# Designing a minibinder against a Marispirochaeta acyltransferase domain

The target is a phospholipid/glycerol acyltransferase domain-containing protein from Marispirochaeta.

Target sequence: MRLWKRTIYNSIRSILRLNLSLFYDFHVWGRENIPPEGPKIFCSNHFSSSDPGFVITLMNEPVHMIIGSAFGIPWLAGLLRAGEQIDAFDEKARGRVIPEAVEYLRRGESVYIFPEGDIGDQQQLRKFYTGIARIYLEYPVPIVPIGLISPRRNVSDKDVKVREVLYHQLRVVSRNYYANIGKPRSFPKYHKREDRKEAARELTEEIKAIIADLIDDIKHNKFWS

Starting binder: SSELLIFQLTIFLKMIEEMAKKTKDPKDRREILRTAGYVLELIEEIEDAVNNGNDFDLVGLLN

In silico complex, binder last:
């Protein structure tokens, strides 16, 4: 990432960190599990519109996040491109996601993906798309799985209008937001599989199971409320 | 507080403008100034929300 883009990225992250610290109780476990250097694939479930804004503050390095609906707002898309985020707004952009993510990894930079592809349900994980596995199998680097949750009552279903466009949001409106960062994982048993589609499907299911366990650990923690 | 966010973004906007002045490559300078324009549009959206009695949620918008 170029120096001026890194400066912009770090400034936006600092603004977000300050606002989160003032208005939310962000409970994070496993920060020590983030490898300090080298390219990584971060991944998590996706239960709210607020998730990208929370998780971007977890990392101390620039991370190229795959973003959907925000790229549909022209001036916001411009900011996201200045921070080198990955556009997944429409089908044409989604067709470039995997090669763009792999290119960032080859440059020694990290990416973040929400494998659900859309905002899921807080009651249970939805289907994971195989994009996470296809990126990993193209360029194997550590996968850092993250479980995310807030109490259901803390999430508001709300329409927000930006420049005459209505966006349906599931936004976190209350203090408590929880993230459980798992240990970095490698999956060498899939690296040389001849049936790459089946390998991607199986790996995706394994990642989903890991994230489900991370969420369950939060729910069984005595501080969960 | 949308007012705190506007203040932070105004400081950020000034930083971007100073960075553009220090950048010699014409292509990079144009991109930096274009980014300043996008930050200004964000500030205007927050101001419009406040003037209409609404809150603004930057965190929820980044989805």
């Amino acid at each position: 990432m170029r120096l001026w883009k890194r400066t912009i990225y770090n400034s936006i992250r600092s603004i977000l960190r300050l606002n989160l610290s003032l208005f939310y109780d962000f409970h994070v476990w496993g920060r020590e599990n983030i490898p300090p250097e080298g390219p990584k694939i971060f991944c998590s479930n996706h239960f709210s519109s607020s998730d990208p804004g929370f998780v971007i503050t977890l990392m101390n390095e620039p991370v190229h996040m795959i973003i959907g609906s925000a790229f549909g707002i022209p001036w916001l898309a411009g900011l996201l491109r200045a921070g080198e985020q990955i556009d997944a707004f429409d089908e044409k952009a989604r067709g470039r996601v995997i090669p763009e993510a792999v290119e960032y990894l080859r440059r020694g930079e990290s990416v973040y993906i929400f494998p659900e592809g859309d905002i899921g349900d807080q009651q249970q994980l939805r289907k994971f798309y195989t994009g996470i596995a296809r990126i990993y199998l193209e360029y194997p680097v550590p996968i850092v799985p993250i479980g995310l949750i807030s109490p259901r009552r803390n999430v508001s279903d709300k329409d927000v209008k930006v420049r005459e466009v209505l966006y349906h949001q599931l936004r976190v409106v209350s203090r408590n937001y929880y993230a459980n960062i798992g240990k970095p994982r490698s999956f060498p048993k899939y690296h040389k599989r001849e049936d790459r589609k089946e390998a991607a499907r199986e790996l995706t299911e394994e990642i989903k199971a890991i994230i489900a366990d991370l969420i369950d650990d939060i729910k069984h923690n005595k501080f969960w409320s | 507080s949308s007012e705190l966010l506007i203040f932070q973004l105004t400081i950020f906007l000034k930083m971007i403008e100073e960075m553009a002045k220090k950048t010699k490559d014409p292509k990079d300078r144009r991109e930096i100034l274009r980014t300043a324009g996008y930050v200004l549009e964000l500030i205007e959206e927050i101001e419009d929300a406040v003037n209409n009695g609404n809150d603004f949620d930057l965190v929820g918008l980044l989805n």

All structures and binding effects here are computed estimates that only experiments could confirm.

## 1. p.Met19His

Met19, in the binder's first helix, rests against target Trp4, Thr7 and Ile8. With p.Met19His, binding is expected to decrease relative to the starting design, which remains the parent, the best design so far. Histidine keeps only target Trp4, probably because a polar ring fits this largely hydrophobic patch less well than flexible methionine.

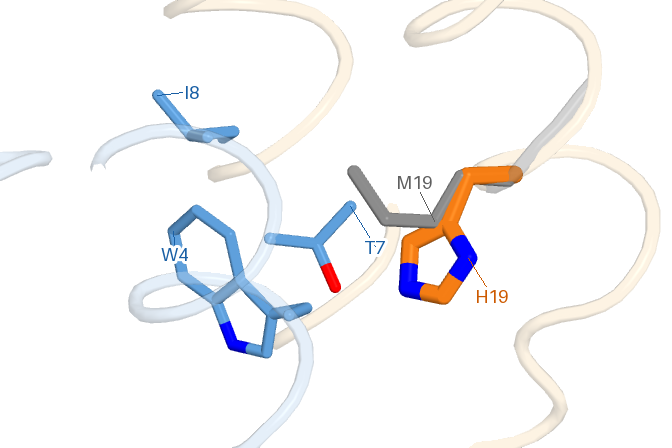
Binder p.Met19His (old side chain gray, new orange) beside target Trp4, Thr7 and Ile8 (blue). The close-ups each come from a single predicted structure, whose polar contacts are dashed; the text counts only contacts that most of the models share.

## 2. p.Gln8Arg

Binder Gln8, in helix 1, touches target Ile15 and hydrogen-bonds to target Asn19. The model suggests that p.Gln8Arg leaves affinity lower than before. Arginine meets target Leu18 instead, so the loss of glutamine's contacts is the likely cost.

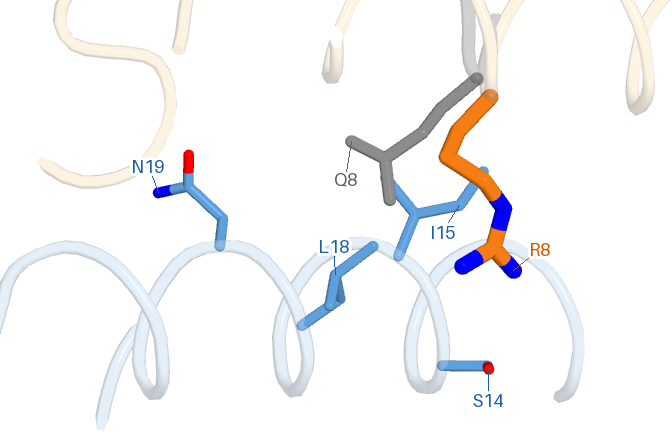
Binder p.Gln8Arg with target Ile15, Leu18 and Asn19.

## 3. p.Leu42Ala

Binder Leu42, in helix 2, leans on target Trp75. Computed against the parent, p.Leu42Ala is positive for binding and is carried forward. Alanine still touches that tryptophan, now joined by binder Phe56, while binder Leu62 reaches target Leu76. The backbone hydrogen bond of binder Gly60 moves from target Gln169 to Ser49. A smaller side chain may let the surfaces settle together, outweighing the lost salt bridges from binder Glu41 and Glu45 to target Arg163.

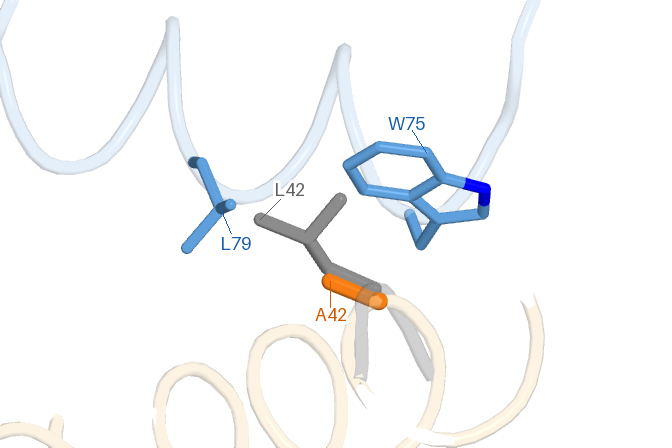
Binder p.Leu42Ala with target Trp75 and Leu79.

## 4. p.Met15Leu, p.Asp28Asn, p.Leu58Trp, p.Asn63Thr

Binder Met15 touches target Thr7, binder Asp28 pairs with target Arg2, and binder Leu58 grazes target Leu16 and Trp75. The binder's terminal Asn63 hydrogen-bonds to target His46, Ser69 and Ala70. With these swaps, binding is expected to fall below the parent's. Tryptophan adds packing, but the salt bridge to target Arg2 becomes a hydrogen bond, and threonine loses target His46 and Ala70. These polar losses may dominate, though no swap is isolated.

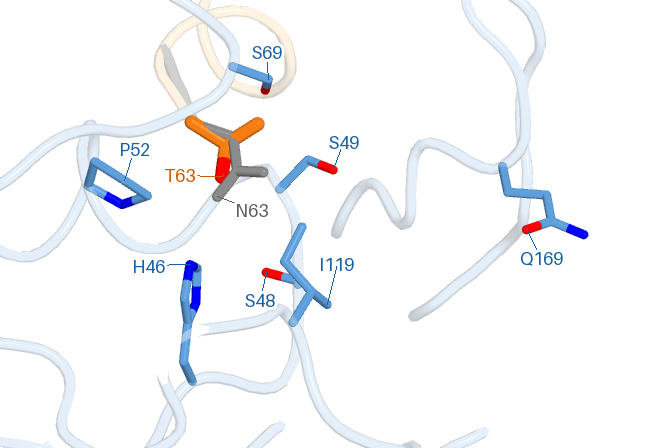
Binder p.Asn63Thr with target His46, Ser49 and Ser69.

## 5. p.Gln8Tyr, p.Glu31Leu, p.Glu41Leu, p.Leu62Tyr

Binder Gln8, Glu31 and Glu41 meet target Asn19, Trp4 and Trp75 respectively, while binder Leu62, in helix 3, touches target Leu16 and Leu76. The model puts affinity far lower than before. Both new leucines keep their tryptophan contacts, but the bond to target Asn19 disappears. Binder Tyr62 reaches target Pro52 and Gly53, possibly crowding its helix out of place.

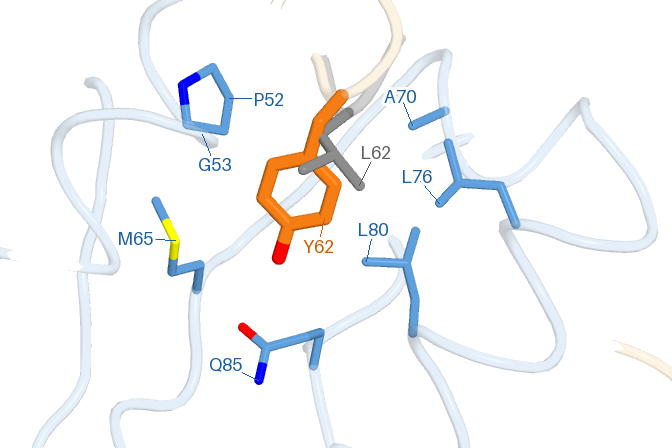
Binder p.Leu62Tyr with target Pro52, Gly53, Leu76 and Leu80.

## 6. p.Leu5Glu, p.Phe12Val, p.Asp28Gln, p.Ile32Ala

Binder Phe12 nestles among target Ile8, Ser11, Ile12 and Ile15, the last also grazed by binder Leu5. Binder Asp28 and Ile32 adjoin target Trp4. The computed outcome is strongly negative for binding. Valine and alanine scarcely reach their partners, glutamate finds none steadily, and the salt bridge to target Arg2 goes. Shorter side chains probably leave this hydrophobic target helix poorly covered.

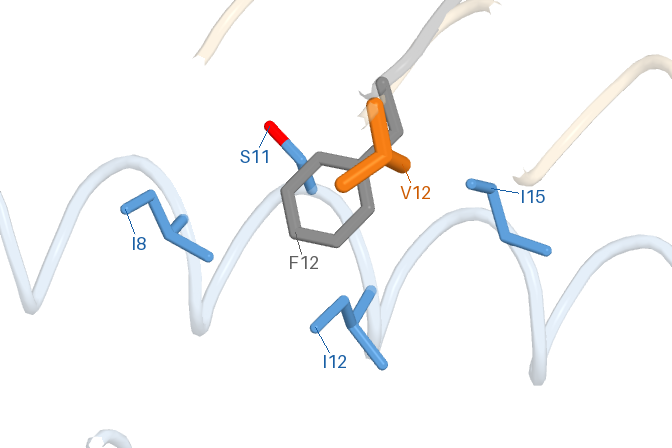
Binder p.Phe12Val with target Ile8, Ser11, Ile12 and Ile15.

## 7. p.Gln8Phe

The parent's Gln8 contacts target Ile15 and Asn19. Once p.Gln8Phe is made, binding is expected to decrease. Like arginine, phenylalanine trades both for target Leu18. Similar results from such different side chains suggest that glutamine's size and amide suit this spot.

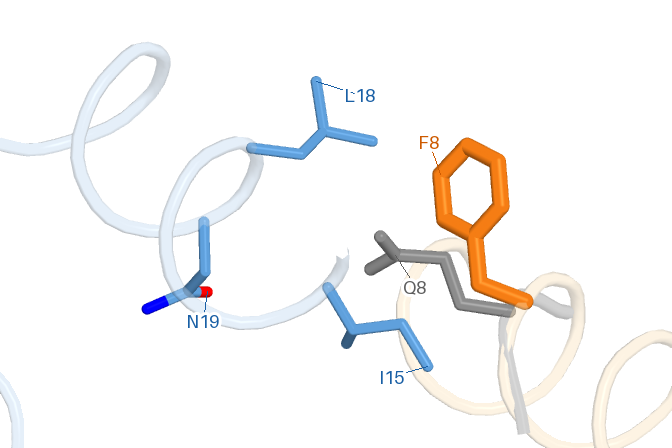
Binder p.Gln8Phe with target Ile15, Leu18 and Asn19.

## 8. p.Leu9Phe, p.Ile32Val, p.Tyr38Val, p.Asn63Leu

Binder Leu9 brushes target Ile15, binder Ile32 meets target Trp4, and binder Tyr38 covers target Trp75, Gly78 and Leu79. Binder Asn63 makes the terminal hydrogen bonds. The model suggests that these swaps lower affinity. Both valines keep their partners and phenylalanine gains contact, but leucine makes none of asparagine's bonds, plausibly the main loss.

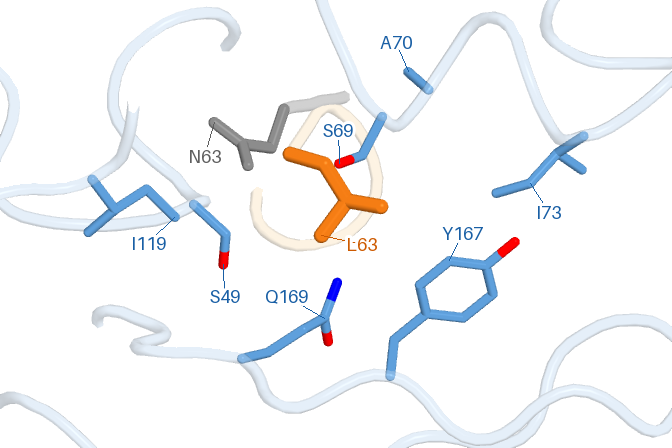
Binder p.Asn63Leu with target Ser69, Ala70 and Gln169.

## 9. p.Phe12Leu, p.Asp57Ser, p.Gly60Lys, p.Leu61Arg

Binder Phe12 covers the target's first helix, and binder Asp57 and Gly60 bond to target Arg171 and Ser49 respectively. Binder Leu61 sits among target Ile73, Trp75 and Leu76. Against the parent, the computed result is strongly negative. Binder Leu12 covers less, both bonds vanish, and arginine only skims target Leu76. A charge probably suits that nonpolar cluster poorly, although the other swaps may share the cost.

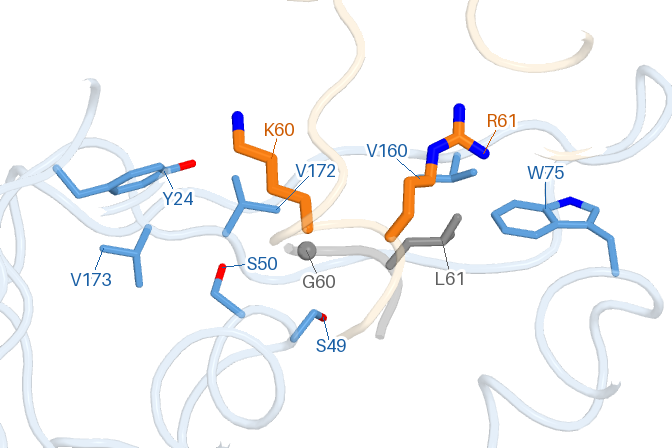
Binder p.Leu61Arg and p.Gly60Lys with target Ser49, Trp75 and Val172.

## 10. p.Phe12Leu, p.Tyr38Leu, p.Val59Leu, p.Leu62Ile

Binder Val59 fits against target Leu20, Ser50, Gly53 and Phe54. The partners of binder Phe12, Tyr38 and Leu62 include target Ile8, Trp75 and Leu16 respectively. With this variant, binding is expected to drop sharply. Each of those pairings is lost, and binder Leu59 touches only target Leu16 and Gly53. Every replacement is hydrophobic, so shape appears to matter too.

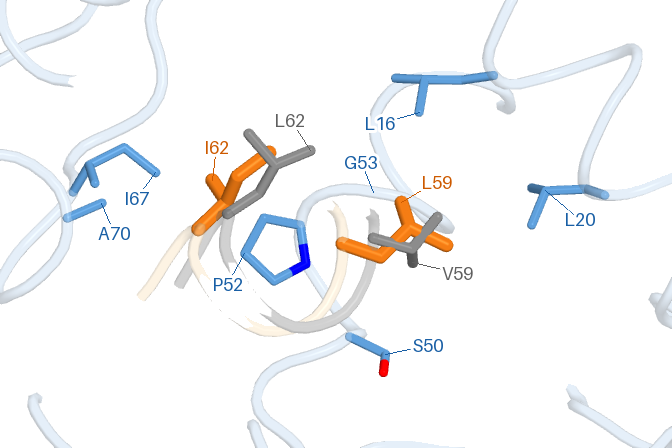
Binder p.Val59Leu and p.Leu62Ile with target Leu16, Pro52 and Gly53.

## 11. p.Leu62Met

Binder Leu62 touches target Leu16 and Leu76. The model suggests that p.Leu62Met leaves affinity about where it was, and the parent stays. Methionine retains only target Leu16, which may be enough for a flexible nonpolar residue of similar size.

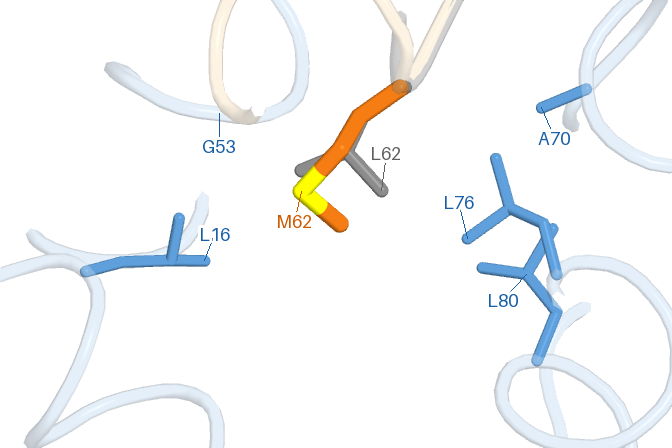
Binder p.Leu62Met with target Leu16 and Leu76.

## 12. p.Gln8Arg, p.Phe12Val, p.Met19Ile, p.Asp57Thr

Binder Gln8, Phe12 and Met19 line the target's first helix, and binder Asp57 pairs with target Arg171. The computed outcome is strongly negative for binding. The variant cannot be placed reliably, so no new contacts can explain this, although p.Gln8Arg alone is already predicted to be unfavorable.

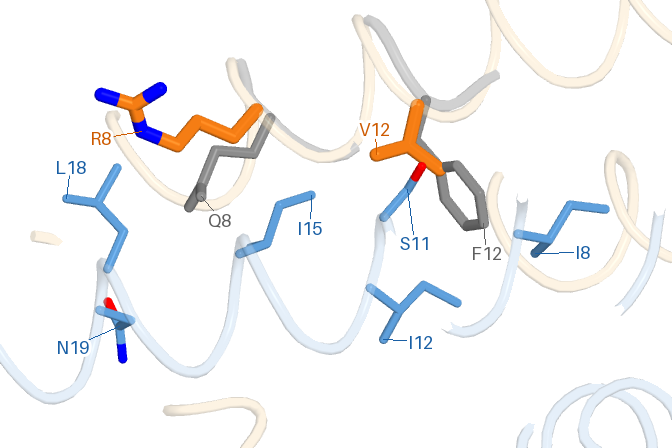
Binder p.Phe12Val and p.Gln8Arg with target Ile12, Ile15 and Asn19.

## 13. p.Leu5Tyr, p.Gln8Lys, p.Ile32Asn, p.Asn63Asp

Binder Leu5 and Gln8 lie by target Ile15 and Asn19, binder Ile32 by target Trp4, and binder Asn63 by target His46. With these swaps, binding is expected to fall far below the parent's. Yet aspartate preserves the terminal bonds, and tyrosine takes over the hydrogen bond to target Asn19. Some packing is lost elsewhere, but contacts explain little; burying new charged or polar groups may be costly.

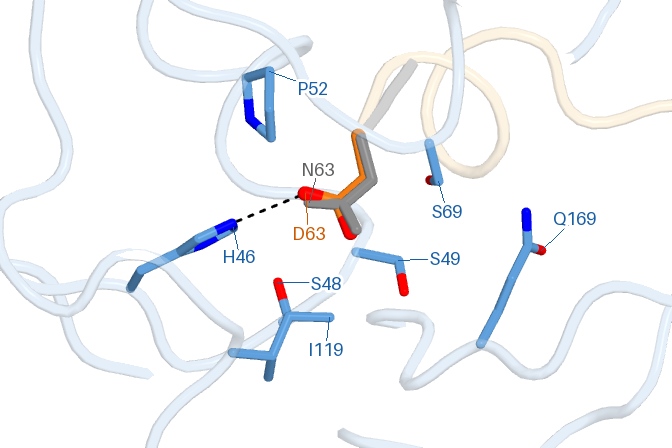
Binder p.Asn63Asp with target His46, Ser49 and Ser69.

## 14. p.Glu31Trp, p.Ala42Phe, p.Gly60Leu, p.Leu61Val

Binder Glu31 meets target Trp4, binder Gly60 bonds to target Ser49, and binder Ala42 and Leu61 adjoin target Trp75. The model puts affinity much lower than before. Valine misses target Ile73 and Leu76, the bond to target Ser49 goes, and binder Phe56 and Asp57 release target Trp75 and Arg171. Bulk at binder positions 42 and 60 may wedge the surfaces apart.

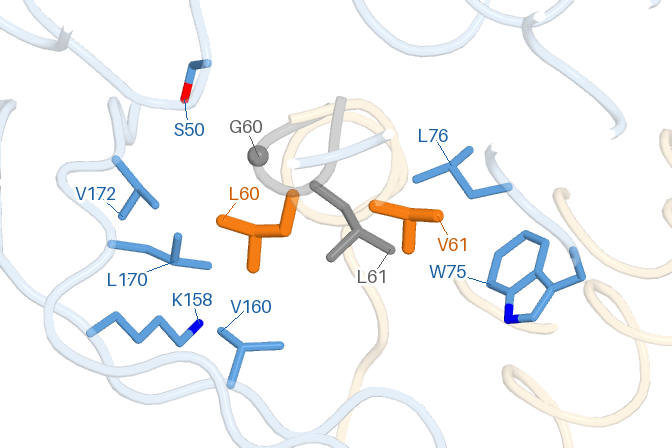
Binder p.Leu61Val and p.Gly60Leu with target Trp75, Leu76 and Val172.

## 15. p.Asp28Leu, p.Glu31Leu, p.Val39Lys, p.Asn63Asp

Binder Asp28 and Glu31 border target Trp4, binder Val39 grazes target Leu79, and binder Asn63 bonds to target His46. Computed against the parent, this variant is strongly negative. No dependable binding arrangement emerges, so the cause is uncertain. Removing the charge partner of target Arg2 and putting lysine near a hydrophobic surface are both candidates.

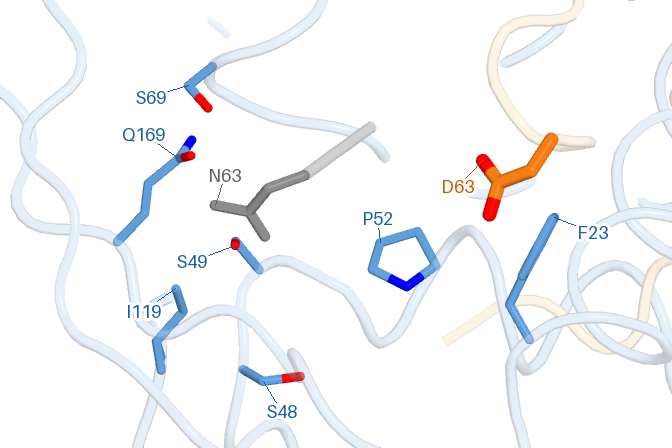
Binder p.Asn63Asp, overlaid on the parent's pose, with target Ser49, Ser69 and Ile119.

## 16. p.Phe12Met, p.Glu31Gln, p.Val59Ile, p.Gly60Ala

Binder Phe12 and Glu31 face the target's first helix. In helix 3, binder Val59 sits by target Leu20 and Phe54, and binder Gly60 bonds to target Ser49. With these swaps, binding is expected to increase, and all are carried forward. Methionine, glutamine and isoleucine keep their predecessors' partners, while alanine trades the backbone bond for packing against target Ser49 and Arg171. Binder Ile16 reaches target Ile8, and binder Glu41 regains its salt bridge to target Arg163. The set probably refines an existing fit, but no single swap can be credited.

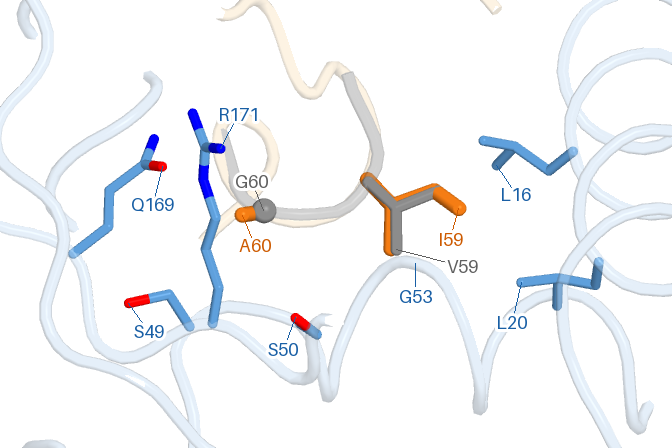
Binder p.Val59Ile and p.Gly60Ala with target Leu20, Ser49 and Arg171.

## 17. p.Leu4Ile, p.Thr35Asp, p.Asp55Glu, p.Phe56His

In the new parent, binder Leu4, Thr35, Asp55 and Phe56 contact target Phe23, Ile8, Arg171 and Trp75 respectively. The model suggests that these swaps leave affinity far lower. Binder Asp35 gains bonds to target Trp4 and Lys5, but the other new residues lack stable partners. The binder shifts, and its Gln8 loses the bond to target Asn19. The new polar contacts apparently cannot repay these losses.

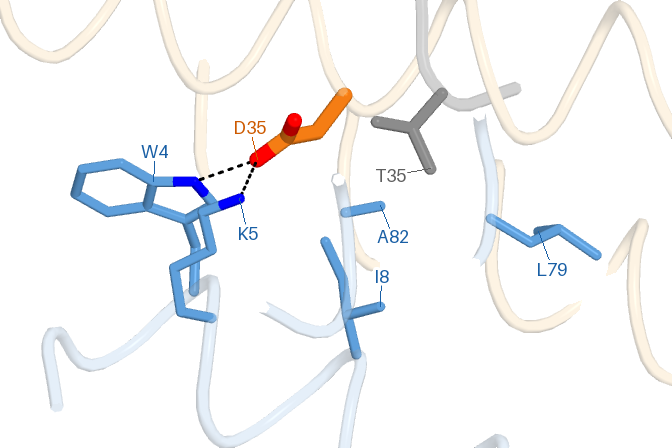
Binder p.Thr35Asp with target Trp4, Lys5 and Ile8.

## 18. p.Ser1Asp, p.Asp28Pro, p.Asp55Lys, p.Phe56Trp

Binder Ser1 brushes target Phe23, binder Asp28 and Asp55 pair with target Arg2 and Arg171 respectively, and binder Phe56 touches target Trp75. The computed outcome is strongly negative for binding. Tryptophan keeps its predecessor's contact, but both salt bridges disappear, as does that of binder Asp57. Lysine may repel target Arg171, and proline may disturb the binder's second helix.

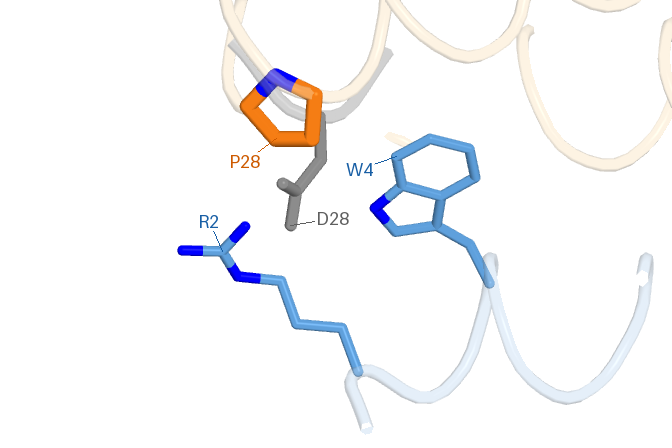
Binder p.Asp28Pro with target Arg2 and Trp4.

## What the predictions favor

The best predicted design carries p.Phe12Met, p.Glu31Gln, p.Leu42Ala, p.Val59Ile and p.Gly60Ala.

Final binder: SSELLIFQLTIMLKMIEEMAKKTKDPKDRRQILRTAGYVLEAIEEIEDAVNNGNDFDLIALLN

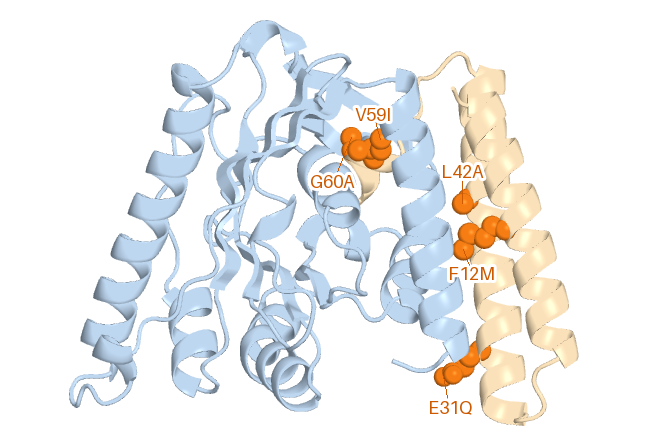
The final complex, with the target pale blue, the binder pale orange and side chains changed from the start as orange spheres.

Along the target's first helix, the predictions favor broad hydrophobic cover: methionine or phenylalanine at binder position 12 and methionine at 19, with binder Gln8 bonding to target Asn19. Near target Trp75, they favor a small alanine at binder position 42 and leucine at 61. Elsewhere in the binder's third helix, they favor isoleucine or valine at 59, alanine or glycine at 60, and leucine or methionine at 62.

The favored polar anchors are binder Asp28 facing target Arg2, binder Asp55 and Asp57 facing target Arg171, and binder Asn63 bonding to target His46 and nearby backbone.

The predictions argue against shrinking binder position 12, adding large side chains at 42 or 60, charging 61, or removing those anchors. Only binder positions 8, 19, 42 and 62 are tested singly, so the other preferences are more tentative.